Engineer: The target is the tyrosine recombinase domain of a XerD-like protein from Streptococcus suis.

Its sequence is: SVKKKLEREDLTLLFQESPWLEGQLIALLIAYLGLTPSEIAELTSQQVNLDFQVLTVEKGGAKRVLTLPKELIPYMESHLSGRYVFDKKGQTYSRQWFFNRLTEFVQSIGKPDWTAQKLREQYILKQIDEGKSLDQIAKQLGLKTSMSLEKFR

The starting minibinder, 94 residues long, is: MTKKQMYDWLSNLIKGMTKEEALLLMELALKTARKGWTDRKELKDLIELLQELADKYLGGIGDKLKEALKEIKKEVEKGGNKAEEIFKSYFPNV

Modelled complex:
Amino acid sequence: SVKKKLEREDLTLLFQESPWLEGQLIALLIAYLGLTPSEIAELTSQQVNLDFQVLTVEKGGAKRVLTLPKELIPYMESHLSGRYVFDKKGQTYSRQWFFNRLTEFVQSIGKPDWTAQKLREQYILKQIDEGKSLDQIAKQLGLKTSMSLEKFR
Amino acid sequence: MTKKQMYDWLSNLIKGMTKEEALLLMELALKTARKGWTDRKELKDLIELLQELADKYLGGIGDKLKEALKEIKKEVEKGGNKAEEIFKSYFPNV
Repeated sequence: SVKKKLEREDLTLLFQESPWLEGQLIALLIAYLGLTPSEIAELTSQQVNLDFQVLTVEKGGAKRVLTLPKELIPYMESHLSGRYVFDKKGQTYSRQWFFNRLTEFVQSIGKPDWTAQKLREQYILKQIDEGKSLDQIAKQLGLKTSMSLEKFR
Repeated sequence: MTKKQMYDWLSNLIKGMTKEEALLLMELALKTARKGWTDRKELKDLIELLQELADKYLGGIGDKLKEALKEIKKEVEKGGNKAEEIFKSYFPNV
């Protein structure tokens, strides 16, 4: 209903030990950085610097700069040797590949309803709870306006 | 990272950015270094590189960063431990 608040999930479950390492990193990038699967697919190793804890994202020719949470560093370290973070011999994987990898992981932690959309909503809710304005969150997501974020108020 | 590695990574990204994006990148790099880097030489090297890059690429939008870098550099050079306080006073929202 209009009066029902969106529920906050326990995102620490994304750090649970799992054999589905690619899906785990995909989930973390969505939930903690607000990236879309498309942005993740195109993310290059050169866009990430672990020493500065900076990750840049390119969307439509524009770039945005994000802080890489310290907690994600161990998960990123093994994915920086190729051209792409998710590197298929110098090429990107398909959208279906990303969907399948995410699904495997979230099922393995008992959360099959944690889709890319759900996790990105959780990122937005976390930013609101940290006191960020909708305009600031829109910039972090690479959106031109904050209009689509009004439903999270 | 070496001074050359820091410069190369930062400058290559900055060339493709707006001044606002470049400013945020430099603020975040400085934030991480002052909080997490214990090597004073490495921190001093970063400060000097950021001063150079701000002068080259930011113009007036970088004035606050340049002031912060000057104060933090003085603190580091005298062996002080107030770099984090100085950073937070200039960039409370970063």

What site does it cover?

Analyst: It sits over target Phe52, in a loop, and the strand residues Val54 and Val65, a hydrophobic patch with polar neighbours. All structures and binding effects described here are computed predictions rather than measurements. Each variant is compared with the parent sequence, meaning the best design so far.

Engineer: Binder Leu25, in helix 2, rests against target Val54 and Val65. What does L25F do?

Analyst: It is predicted to be strongly deleterious. No reliable bound arrangement emerges, perhaps because the rigid ring cannot fit where leucine does.

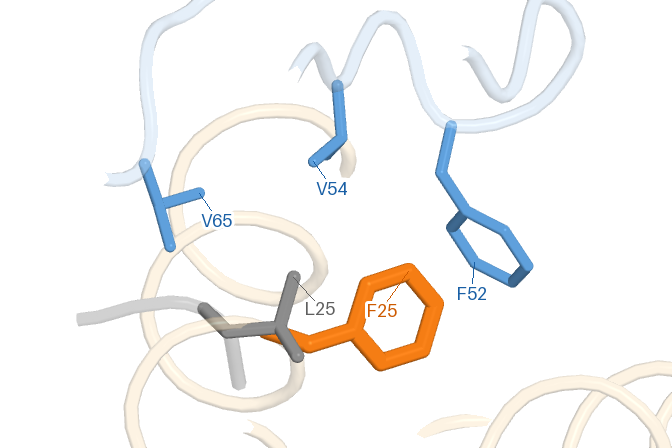
L25F, with the old side chain gray, the new one orange, and target Phe52, Val54 and Val65 blue. Throughout, dashed lines are the polar contacts of just the one model drawn; the description keeps to bonds found in a majority of the models.

Engineer: In helix 3, binder Leu46 touches target Phe52. How does L46F fare?

Analyst: This swap is predicted to be very harmful. The binder's placement becomes uncertain, and a plausible cause is crowding beside the target's ring.

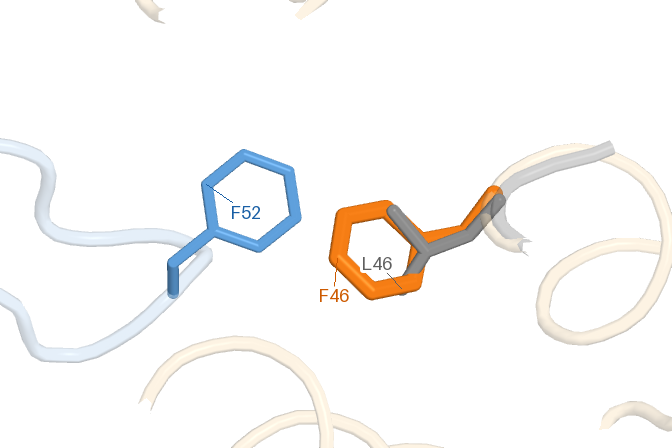
L46F beside target Phe52.

Engineer: And L46W, at that same contact with Phe52?

Analyst: Tryptophan is also predicted to be highly deleterious. It gives no dependable pose either, which suggests the space is too small for an aromatic side chain.

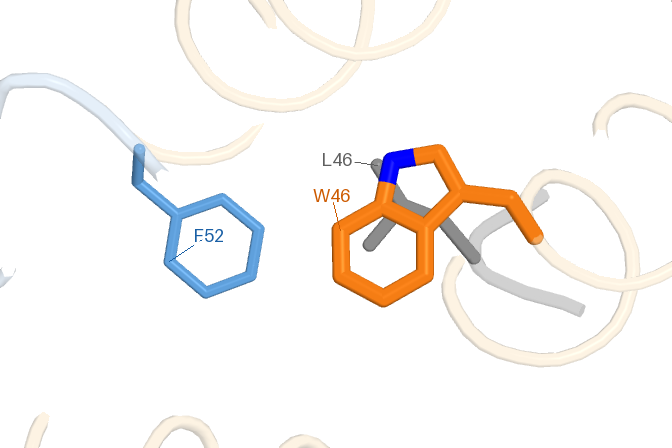
L46W with target Phe52.

Engineer: Binder Trp37, in a loop, lies against target Asp51 and Phe52 and hydrogen-bonds to the Asp51 backbone. What about W37Q?

Analyst: It is predicted to be harmful. Glutamine makes no lasting contact with the target, although binder Leu28 now reaches target Val54. The indole probably matters because it combines a broad packing surface with a hydrogen-bond donor.

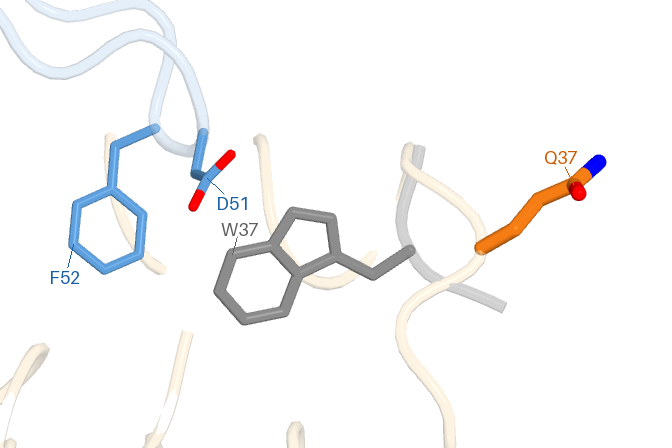
W37Q near target Asp51 and Phe52.

Engineer: M6G changes a methionine in binder helix 1 that leans on target Phe52. What follows?

Analyst: The swap is predicted to be deleterious. Glycine hardly reaches the ring, and its flexibility may also loosen the helix.

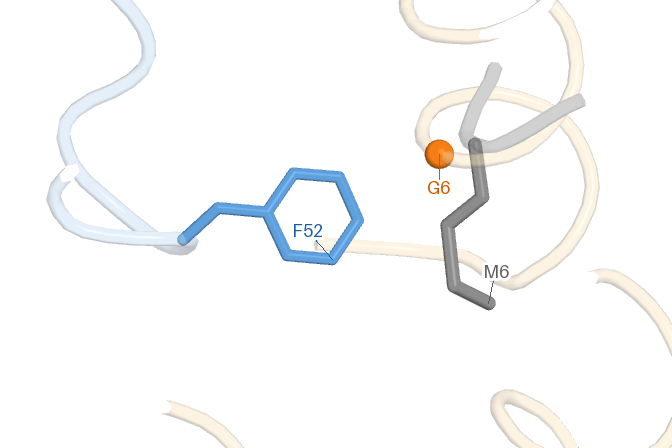
M6G next to target Phe52.

Engineer: Back at binder Leu46, which contacts target Phe52, how does L46V do?

Analyst: Valine is predicted to be harmful, though less so than the aromatics. It still meets Phe52, but binder Met1 loses that ring and binder Leu24 loses target Val65. A shorter side chain may shift how the binder sits, so leucine seems the best size of those tried.

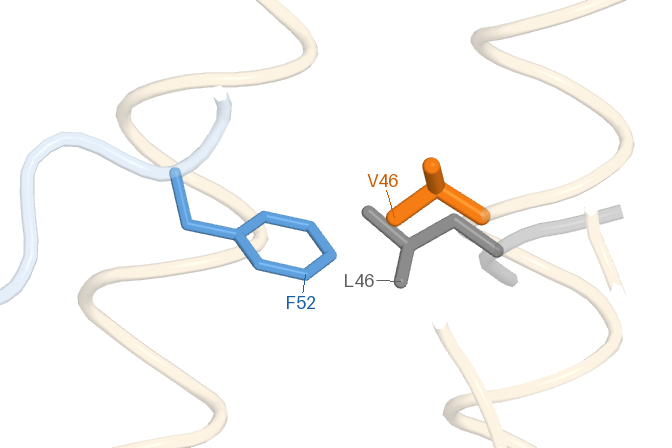
L46V alongside target Phe52.

Engineer: Binder Lys56, in helix 3, has no consistent contact with the target. Does K56I matter?

Analyst: It is predicted to be deleterious. Isoleucine does not engage the target either, so the contacts leave this unexplained.

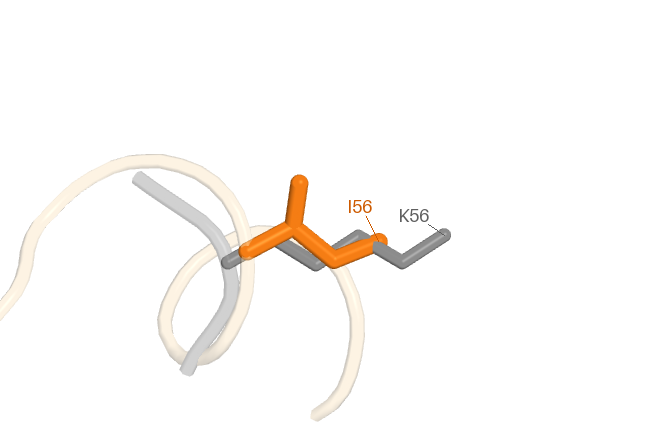
K56I, with no target residue near enough to draw.

Engineer: What if L25M replaces the binder leucine lying on target Val54 and Val65?

Analyst: That is predicted to be very harmful. Methionine keeps Val65 but loses Val54. Hydrophobicity alone appears insufficient, and leucine's forked tip may be what spans the valines.

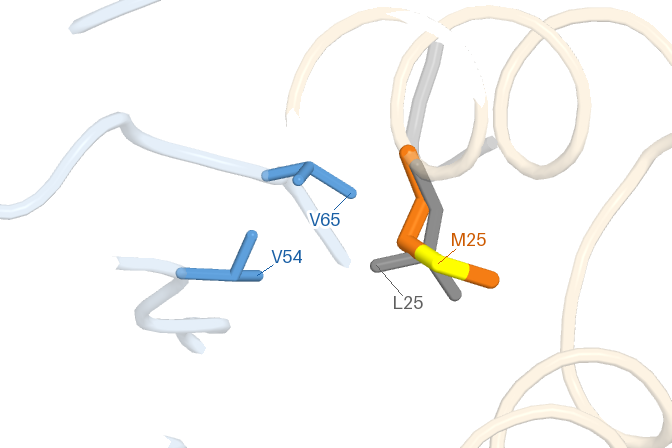
L25M facing target Val54 and Val65.

Engineer: Binder Gly36, in helix 2, makes no stable contact with the target. What comes of G36E?

Analyst: It is predicted to be strongly beneficial. Glu36 lies against target Lys70 and forms a salt bridge with it. The gain likely comes from pairing opposite charges, and glutamate may also support the helix better than glycine. G36E joins the parent sequence.

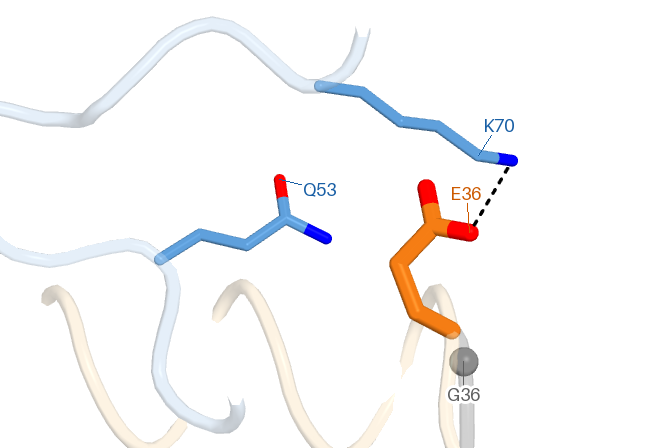
G36E with target Gln53 and Lys70.

Engineer: Next door, binder Trp37 covers target Asp51 and Phe52 and bonds to the Asp51 backbone. How about W37R?

Analyst: Arginine is predicted to be severely deleterious. The complex has no trustworthy pose, despite the nearby aspartate that could offer a charge partner. As with glutamine, a flexible polar side chain seems a poor substitute for the indole.

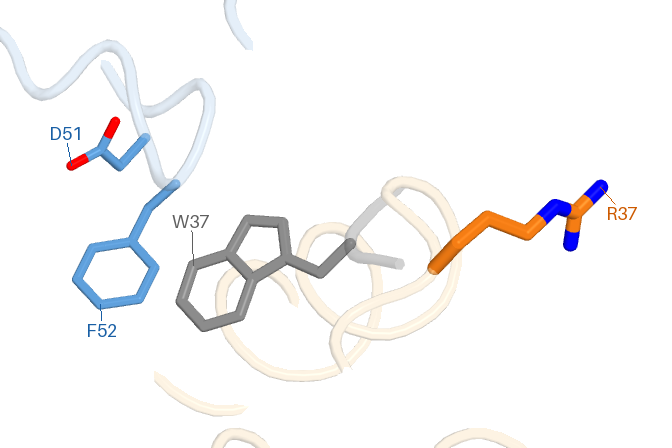
W37R beside target Asp51 and Phe52.

Engineer: Binder Met6 touches target Phe52. What is the effect of M6V?

Analyst: The swap is predicted to be very harmful. Val6 still touches Phe52, but binder Met1 and Leu10 lose it, and binder Trp37 no longer packs against target Asp51. Binder Glu21 gains a hydrogen bond to the target Val65 backbone and binder Leu28 meets target Val54, apparently without compensating. Taken with glycine, this suggests that methionine's length helps organize the cluster around Phe52.

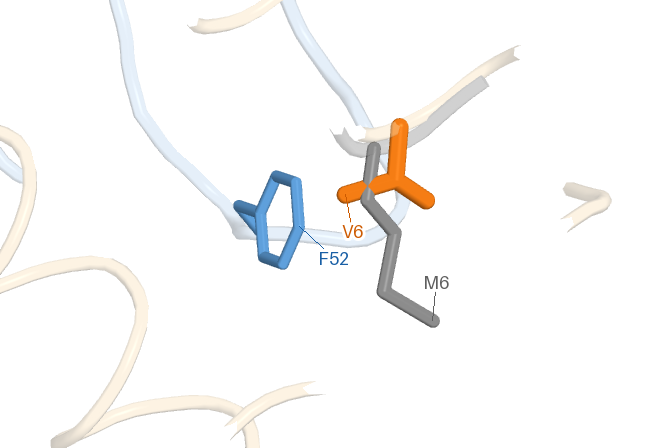
M6V near target Phe52.

Engineer: Binder Leu13, in helix 1, only grazes target Gln46 and Thr56. What happens with L13N?

Analyst: It is predicted to be helpful. Asn13 hydrogen-bonds to the Gln46 backbone and to Thr56, rests against Thr56, and bonds through its own backbone to target Lys63. Elsewhere, binder Trp9 bonds to the target Val48 backbone, the backbone of binder Lys15 bonds to Lys63, and binder Met17 meets Thr56. A small amide probably suits this polar edge because it can both donate and accept hydrogen bonds. The parent sequence now carries G36E+L13N.

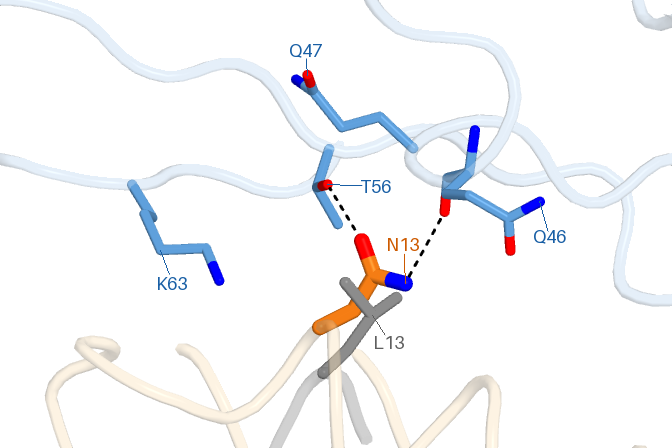
L13N among target Gln46, Gln47, Thr56 and Lys63.

Engineer: In that parent sequence, binder Leu25 still spans target Val54 and Val65. How does L25I compare?

Analyst: Isoleucine is predicted to be highly deleterious. It touches target Phe52 and Val54 but gives up Val65. Binder Leu10 loses Phe52 while binder Leu28 gains it, binder Trp9 reaches target Thr56, and binder Met17 moves from target Thr56 and Lys63 to Val65. Branching closer to the backbone seems to disturb packing well beyond the swap.

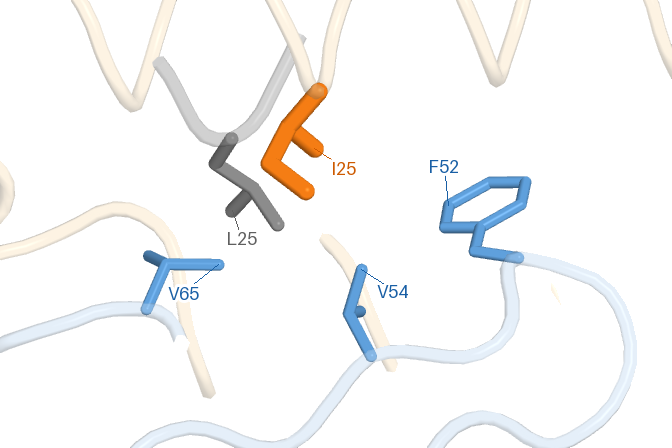
L25I with target Phe52, Val54 and Val65.

Engineer: And L25K, for the same leucine on the target valines?

Analyst: It is predicted to be severely harmful. No convincing bound pose is found, plausibly because lysine would bury a charge against a nonpolar surface.

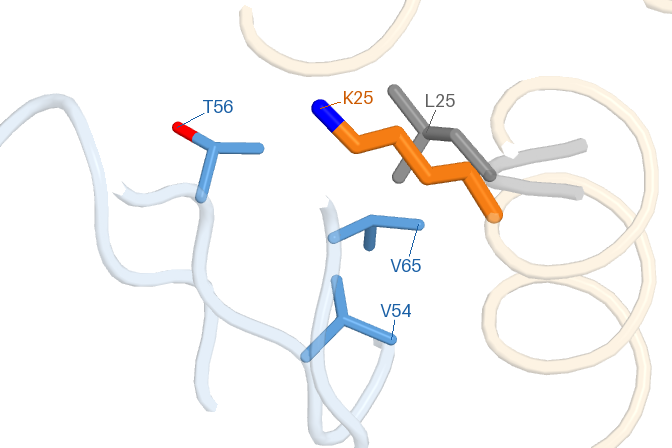
L25K laid onto the earlier design's pose, with target Val54, Thr56 and Val65.

Engineer: What does L25R do at that contact with Val54 and Val65?

Analyst: This too is predicted to be strongly deleterious. The binder's position is again unresolved. Arginine is long and charged, so it likely matches neither the shape nor the chemistry of the patch.

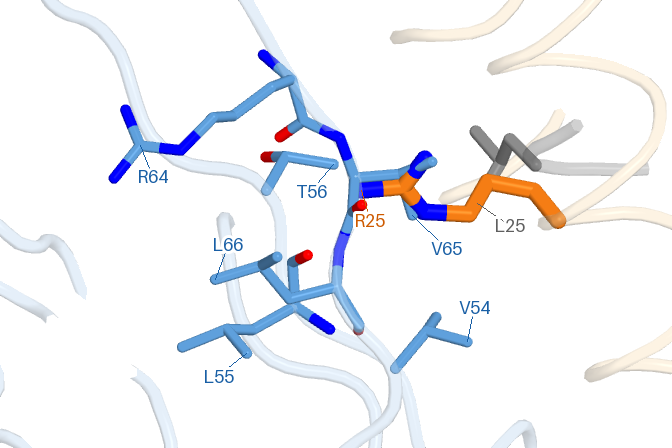
L25R laid onto the earlier design's pose, with target residues including Val54, Thr56, Arg64 and Val65.

Engineer: Binder Met1, in the loop that starts the chain, contacts target Asp51 and Phe52. What about M1H?

Analyst: It is predicted to be neutral. His1 stays against Asp51 and hydrogen-bonds to it, but leaves Phe52, so gain and loss may roughly cancel. The parent sequence keeps methionine.

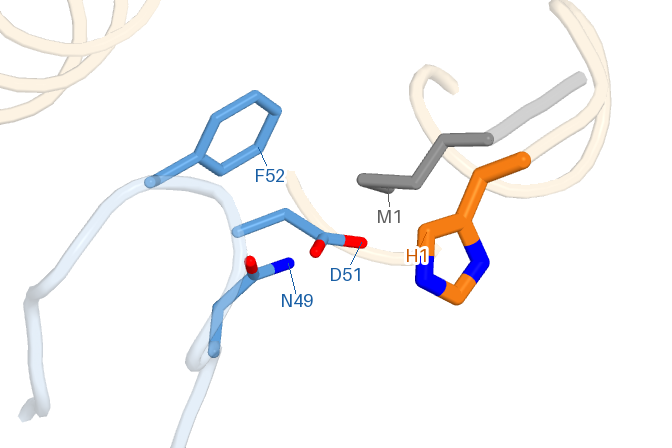
M1H near target Asn49, Asp51 and Phe52.

Engineer: Which design is best overall?

Analyst: The variant with G36E+L13N, a combination predicted to be strongly beneficial relative to the start.

Its sequence is: MTKKQMYDWLSNNIKGMTKEEALLLMELALKTARKEWTDRKELKDLIELLQELADKYLGGIGDKLKEALKEIKKEVEKGGNKAEEIFKSYFPNV

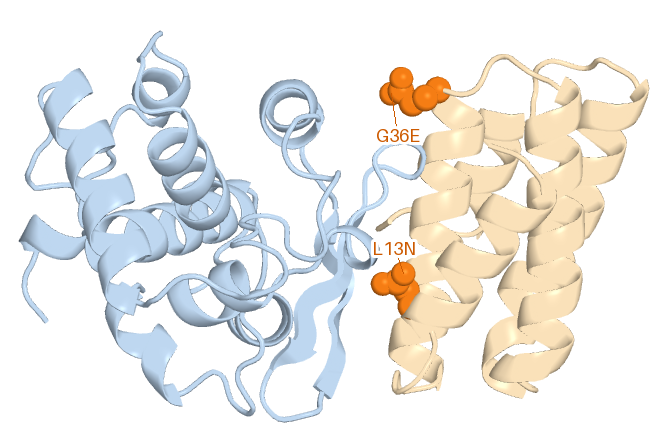
The whole final complex, target pale blue and binder pale orange, with the G36E+L13N side chains as orange spheres.

Engineer: So what does this target want from a binder?

Analyst: The predictions favor a closely fitted hydrophobic cradle for target Phe52, formed by binder Met1, Met6, Trp9, Leu10, Ala29, Thr32, Trp37 and Leu46, with Trp9, Thr32 and Trp37 also hydrogen-bonding to the target's backbone. Among the residues tried, they prefer long methionine at binder position 6, tryptophan at 37 and medium-sized leucine at 46, while position 1 tolerates histidine. Over target Val54 and Val65, they strongly favor leucine at binder position 25.

Around the rim they favor matched polar groups: binder Glu36 opposite target Lys70, and binder Asn13 beside target Gln46 and Thr56. They disfavor aromatics or valine at binder position 46, short residues at 6, flexible polar ones at 37, isoleucine at 56, and charge or even a modest change of shape at 25.